Biochemist: The only tryptophan in our target, an AcrR family transcriptional regulator from Paenibacillus, sits in the mostly helical site facing a 75-residue minibinder.

The target is MSRNGTPSSATQFSHLELESLPDTGTLREDLLVLLKPQSIAEEERKFRVLAGLGSFLQHPEFAEAEIAGIFEPWVVVNRKLMSRAVDRGEIPAHADIEMACQVITSMVSFRGLIQRKPFDKLFFTALIDGILLPALKNPQTAPNIMDR

The starting binder is MDEEDEKEFIVLLYELSFIFEDFMEPGVEEEVKKKLRELRERAVRLKEKADPELKRFISYFLDQIDEMLEILDDQ

Structure prediction before any mutation:
């Protein structure tokens, strides 16, 4: 359900609150629930609109609005799910959550906006199982480079 | 560009970005259309007073709203 509020600063996203997110008991299933099945035709139409909106990213005065409104909320959602997985002991506390929470959004952007290919459940599952979870469960001691 | 007009347009961008999150979500289509029409109206009014550079951005913004409305009407 979408919010029916007047957006002061246009950044209130009640559907991003932790209690509104999937809580299946594992990070893997929580992430898979977030990727709702969509037809290829629906994905193409949605990414056509996103590509049109993306033109504002090249203008610094407007880029922050689009980053904050379109891209950052998904990073926030992924961070919340990963932090909860750390809290329940599924993922080590020193895992680089800040980098990991951006991986899905980065891959969706590359596949959808650059490659013009669907980010369907099969691809998403392969990303989660083959790359994201292994990295989170076997982290190295790395400096925090996301603040650079 | 006029600083106040630019700030108003940035607010419109934030609002469209929020609407985009629900854009094709089942069960909220009429609510999304209503929000898009209201946002469109505000953008048209801003366009009338904006300088030429900002007018171009608002025109492109309006094109995206119209595309979203067309997609929703095609469902």
């Amino acid at each position: 359900m979408s919010r029916n509020g007047t957006p002061s600063s246009a950044t209130q996203f009640s559907h991003l609150e932790l209690e509104s997110l999937p809580d299946t008991g594992t990070l893997r299933e929580d992430l898979l629930v977030l990727l709702k099945p969509q037809s290829i035709a629906e994905e193409e139409r949605k990414f056509r609109v996103l590509a049109g909106l993306g033109s504002f990213l090249q203008h610094p005065e407007f880029a922050e609005a689009e980053i904050a409104g379109i891209f950052e909320p998904w990073v926030v959602v992924n961070r919340k799910l990963m932090s909860r997985a750390v809290d329940r002991g599924e993922i080590p506390a020193h895992a680089d959550i800040e980098m990991a929470c951006q991986v899905i959004t980065s891959m969706v952007s590359f596949r959808g906006l650059i490659q013009r290919k669907p980010f369907d459940k099969l691809f998403f599952t392969a990303l989660i199982d083959g790359i994201l979870l292994p990295a989170l469960k076997n982290p190295q001691t790395a400096p925090n480079i996301m603040d650079r | 560009m006029d600083e106040e007009d630019e700030k108003e347009f940035i607010v419109l961008l934030y609002e469209l970005s929020f609407i985009f999150e629900d854009f094709m979500e089942p069960g909220v289509e009429e609510e999304v259309k209503k929000k898009l029409r209201e946002l469109r109206e505000r953008a048209v009014r801003l366009k009338e007073k904006a300088d030429p550079e900002l007018k171009r951005f608002i025109s492109y913004f309006l094109d995206q709203i119209d595309e979203m409305l067309e997609i929703l009407d095609d469902q």

Structural biologist: All the structures and binding effects here are predicted by computation, and none is measured in a laboratory. The binder lays helices 1 and 3 across a surface that includes the target's V49, L53, F56, F62, I70 and that tryptophan, W74. Each substitution is made in the best design so far, the reference, and compared with it.

Biochemist: The first round is F18P in helix 1, where the phenylalanine has no stable contact with the target. What happens?

Structural biologist: Predicted binding is reduced, and the binder cannot be placed reliably. Proline lacks the backbone NH needed for helical hydrogen bonding, so it probably distorts helix 1.

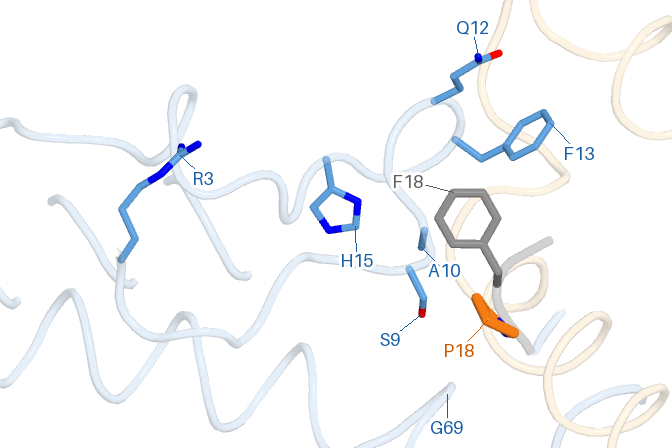
F18P near target F13, H15 and G69, with the old side chain gray, the new one orange and target residues blue. Only one of the repeated predictions is pictured each time, with dashes for its possible hydrogen bonds; some don't hold up in repeat predictions, and the text doesn't count them.

Biochemist: What about L13V? That helix 1 leucine rests against target F56 and F62.

Structural biologist: It leaves predicted binding essentially unchanged, so the leucine stays. Valine keeps target F56 and trades F62 for A65 and E66. Elsewhere, binder E6 gains a hydrogen bond to target H59, while binder Y60 loses one to the backbone of target G52. The gains and losses may cancel.

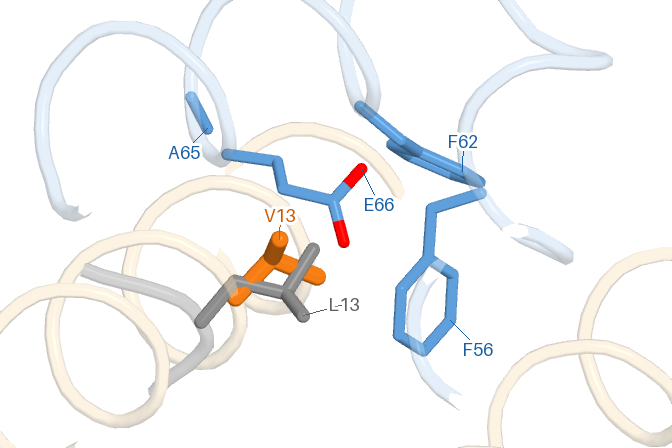
L13V with target F56, F62, A65 and E66.

Biochemist: Binder E6, early in helix 1, touches the target's E61, another negative charge. How does E6M fare?

Structural biologist: Methionine reduces predicted binding and leaves the pose uncertain. The contacts don't explain this, since removing a repulsion would ordinarily help.

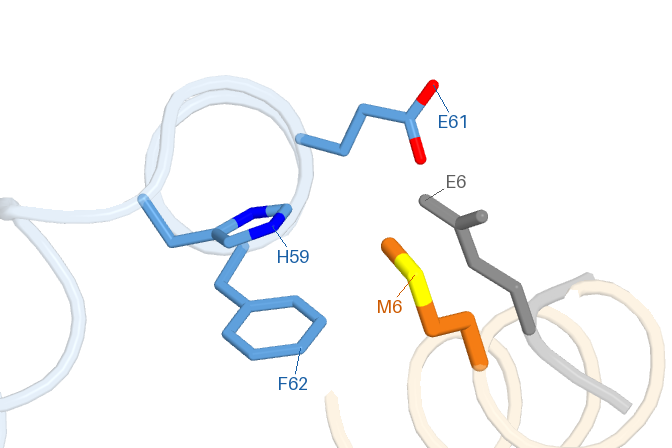
E6M with target H59, E61 and F62.

Biochemist: One turn along, F9 lies against target F56 and F62. What does F9S do?

Structural biologist: Predicted binding is greatly reduced, with no dependable pose. Serine is small and polar, and presumably leaves a gap in this cluster of aromatic rings.

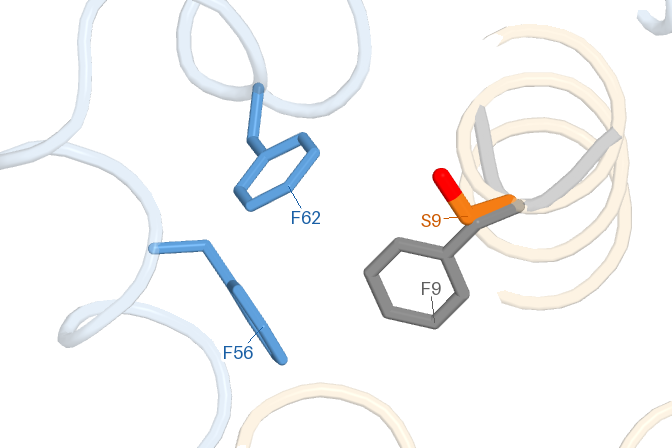
F9S laid onto the reference pose, with target F56 and F62.

Biochemist: And F20E? That helix 1 ring contacts target K46, V49, L50, L53 and I70.

Structural biologist: There is a large reduction in predicted binding, and no convincing complex emerges. Burying a carboxylate among those aliphatic side chains probably costs more than the nearby lysine can repay.

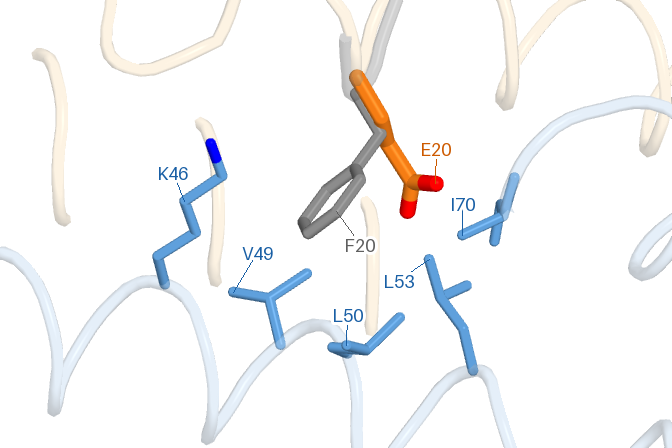
F20E laid onto the reference pose, with target K46, V49, L50, L53 and I70.

Biochemist: In helix 3, F61 only grazes target F56. What comes of F61I?

Structural biologist: Predicted binding is sharply reduced, and the placement becomes unreliable. So slight a contact hardly explains that. The ring may instead support the binder's own core.

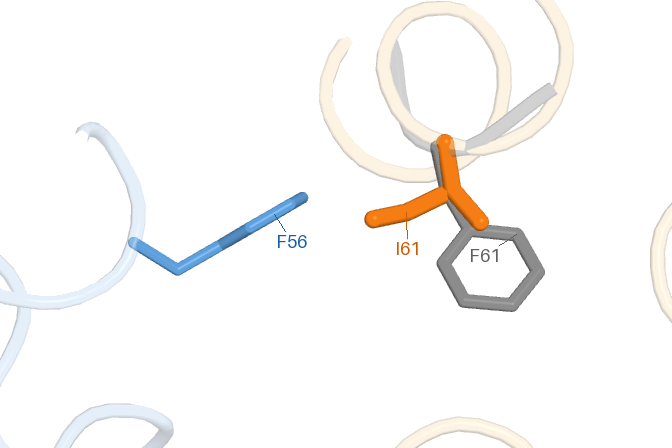
F61I laid onto the reference pose, with target F56.

Biochemist: D74, at the end of helix 3, just brushes target R45. What about D74W?

Structural biologist: This strongly reduces predicted binding, leaving no trustworthy pose. Aspartate complements the arginine's charge, so losing that attraction, adding a bulky ring, or both may be responsible.

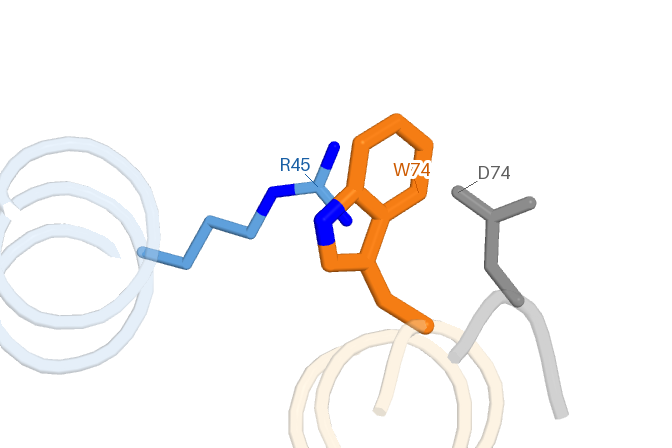
D74W with target R45.

Biochemist: I71, in the same helix, sits against that arginine. How does I71E do?

Structural biologist: Predicted binding is greatly reduced, and the binder's position is unclear. Although glutamate could pair with arginine, this spot seems to need nonpolar packing, perhaps along the arginine's carbon chain. The starting design is still the reference.

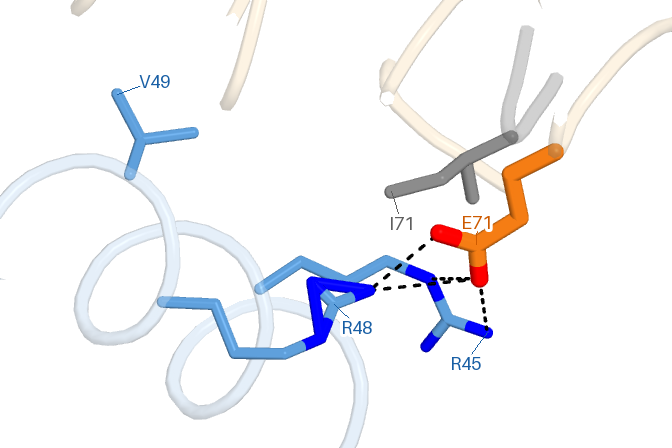
I71E with target R45, R48 and V49.

Biochemist: Back at binder F18, with no consistent partner on the target, what does F18K give?

Structural biologist: Predicted binding is improved, and this variant becomes the reference. The lysine touches target G69, as does binder Y14, and binder L13 adds target A65 and E66. Some contacts go, including binder M1 with target F62 and binder F20 with target K46. A polar, helix-friendly side chain plausibly suits the interface's edge better than an exposed ring.

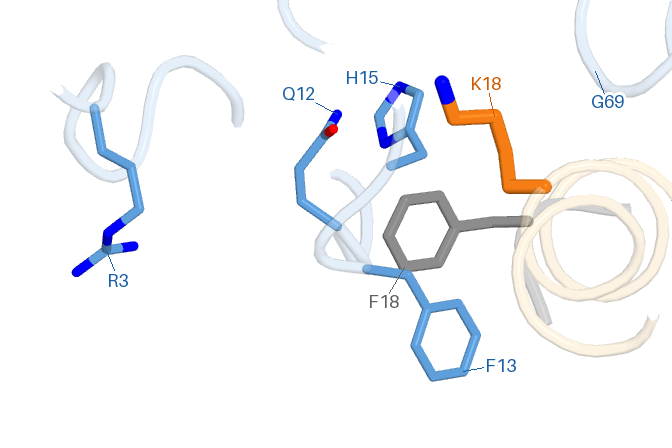
F18K near target F13, H15 and G69.

Biochemist: With K18 carried forward, the next round is F57R. This helix 3 phenylalanine meets target F56, H59 and F62.

Structural biologist: Arginine greatly reduces predicted binding, and no clear pose results. It likely puts a charge where the target's aromatic patch favors a flat, nonpolar partner.

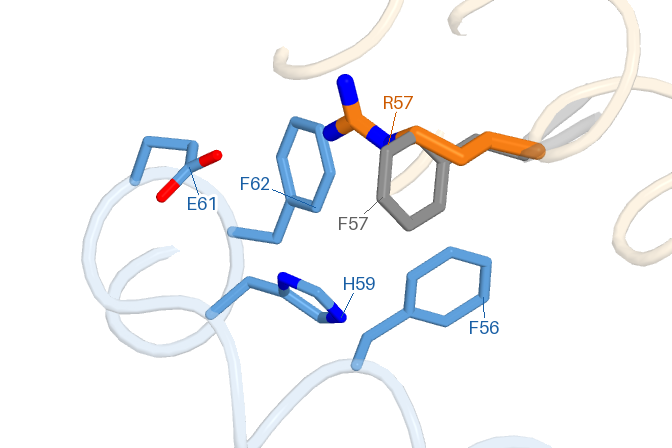
F57R laid onto the reference pose, with target F56, H59, E61 and F62.

Biochemist: What of F9Y, at the binder ring that meets target F56 and F62?

Structural biologist: Predicted binding is heavily reduced, and the arrangement is uncertain. Tyrosine adds only a hydroxyl, which may lack room or a hydrogen-bond partner. Together with serine, it suggests a snug, nonpolar fit.

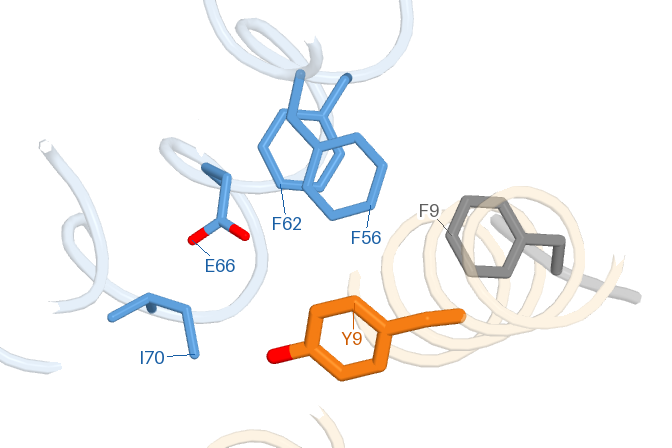
F9Y with target F56, F62, E66 and I70.

Biochemist: E70, in helix 3, makes only glancing contact with target R45. And E70W?

Structural biologist: Predicted binding is about the same, so the substitution is not kept. The tryptophan finds no lasting target contact, and binder Q75 loses a hydrogen bond to target E42. Position 70 probably faces mostly solvent.

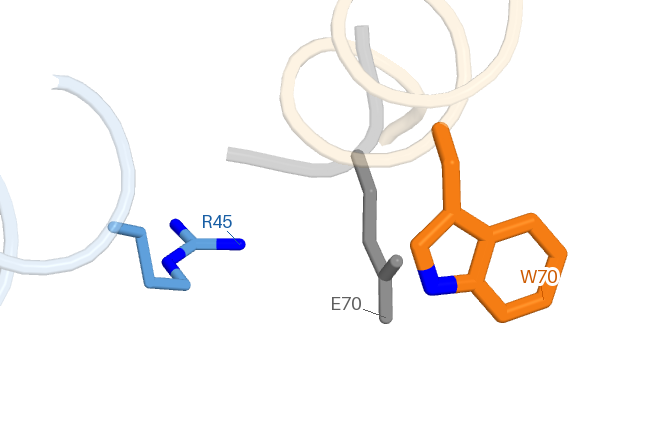
E70W with target R45.

Biochemist: In the reference, E21 of helix 1 leans on target W74. What does E21N do?

Structural biologist: Predicted binding is greatly improved, making this the new reference. Asparagine hydrogen-bonds to target W74 and to the backbone of target G69 and I70, and it touches target L16. Binder Y14 lets go of target A65. The likely advantage is that an amide can donate hydrogen bonds to backbone carbonyls, which a charged glutamate cannot, while still accepting one from the indole NH.

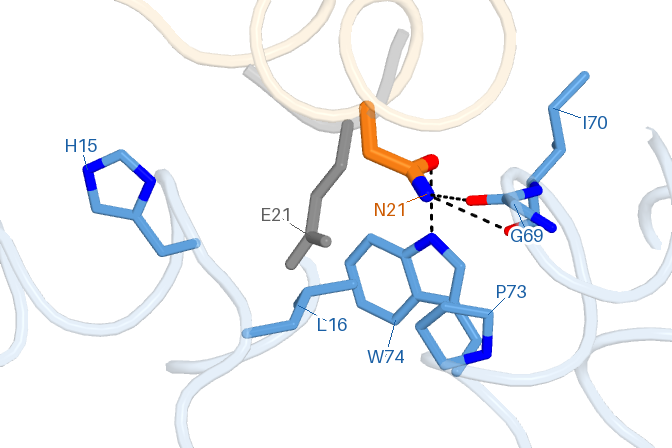
E21N with target L16, G69, I70 and W74.

Biochemist: On top of K18 and N21 comes F20I. The ring at this stage touches target V49, L50, L53 and I70.

Structural biologist: That reduces predicted binding. Isoleucine holds target L53 and I70 but misses V49 and L50, and binder Q64 loses target G52. Being hydrophobic is apparently not enough without the ring's reach.

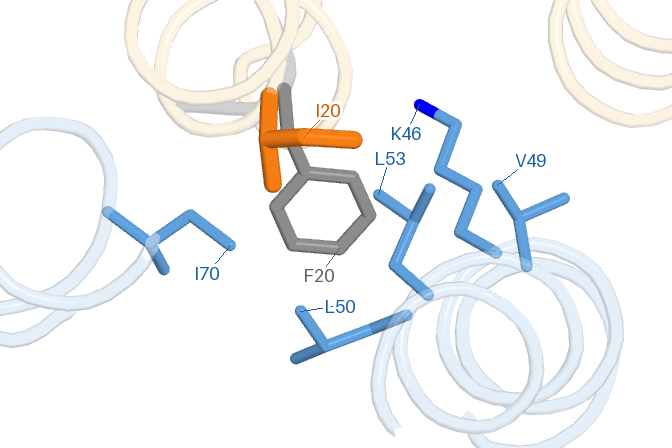
F20I with target K46, V49, L50, L53 and I70.

Biochemist: Binder E6 still lies near the negative charge of target E61. How about E6H?

Structural biologist: Predicted binding is effectively unchanged, and the reference stands. Histidine settles against target E61 and F62, but those contacts seem to add little.

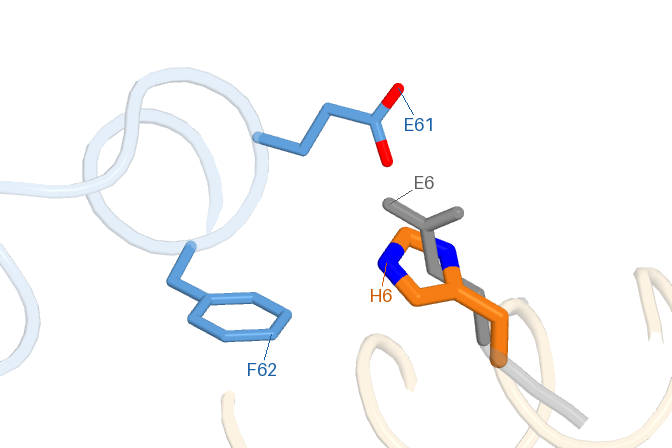
E6H with target E61 and F62.

Biochemist: And E6N, replacing the same glutamate near target E61?

Structural biologist: Predicted binding holds level, so glutamate stays. Asparagine makes no persistent target contact, which suggests that the repulsion costs little. Methionine's lower polarity might set it apart from the tolerated residues, but that is a guess.

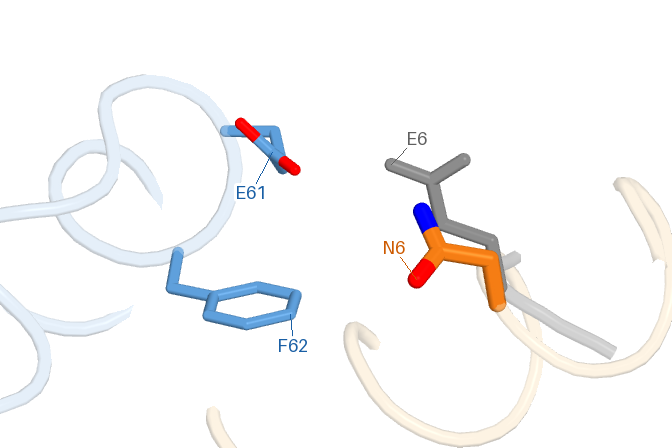
E6N with target E61 and F62.

Biochemist: Which design ranks highest overall?

Structural biologist: The one carrying F18K and E21N. Its predicted binding is greatly improved over the start, and its interface is modelled with confidence.

Its sequence is MDEEDEKEFIVLLYELSKIFNDFMEPGVEEEVKKKLRELRERAVRLKEKADPELKRFISYFLDQIDEMLEILDDQ

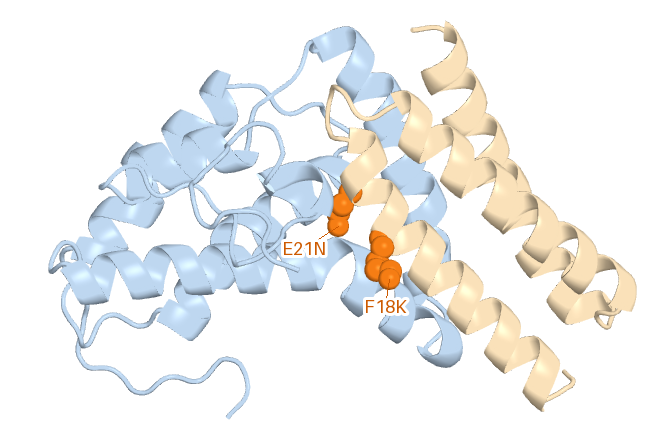
The whole final complex, with the target pale blue, the binder pale orange and the F18K and E21N side chains as orange spheres.

Biochemist: So what does this target want from a binder?

Structural biologist: The predictions favor phenylalanines at binder positions 9 and 57 against target F56 and F62, and another at 20 spanning target V49, L50, L53 and I70. Beside that nonpolar surface, they favor asparagine at 21, bonding to target W74 and the nearby backbone, and lysine at 18 on the rim. In helix 3, they favor keeping F61, perhaps for the fold, along with nonpolar I71 and acidic D74, which forms a salt bridge with target R45 in the final model.

There is more latitude at binder position 6, which accepts histidine or asparagine though not methionine, at 13, which accepts valine, and at 70, which accepts tryptophan. The predictions argue against proline within helix 1, a bulky ring at 74, charged replacements at 20, 57 or 71, and smaller side chains at 9, 20 or 61. At position 9, they disfavor even an added hydroxyl.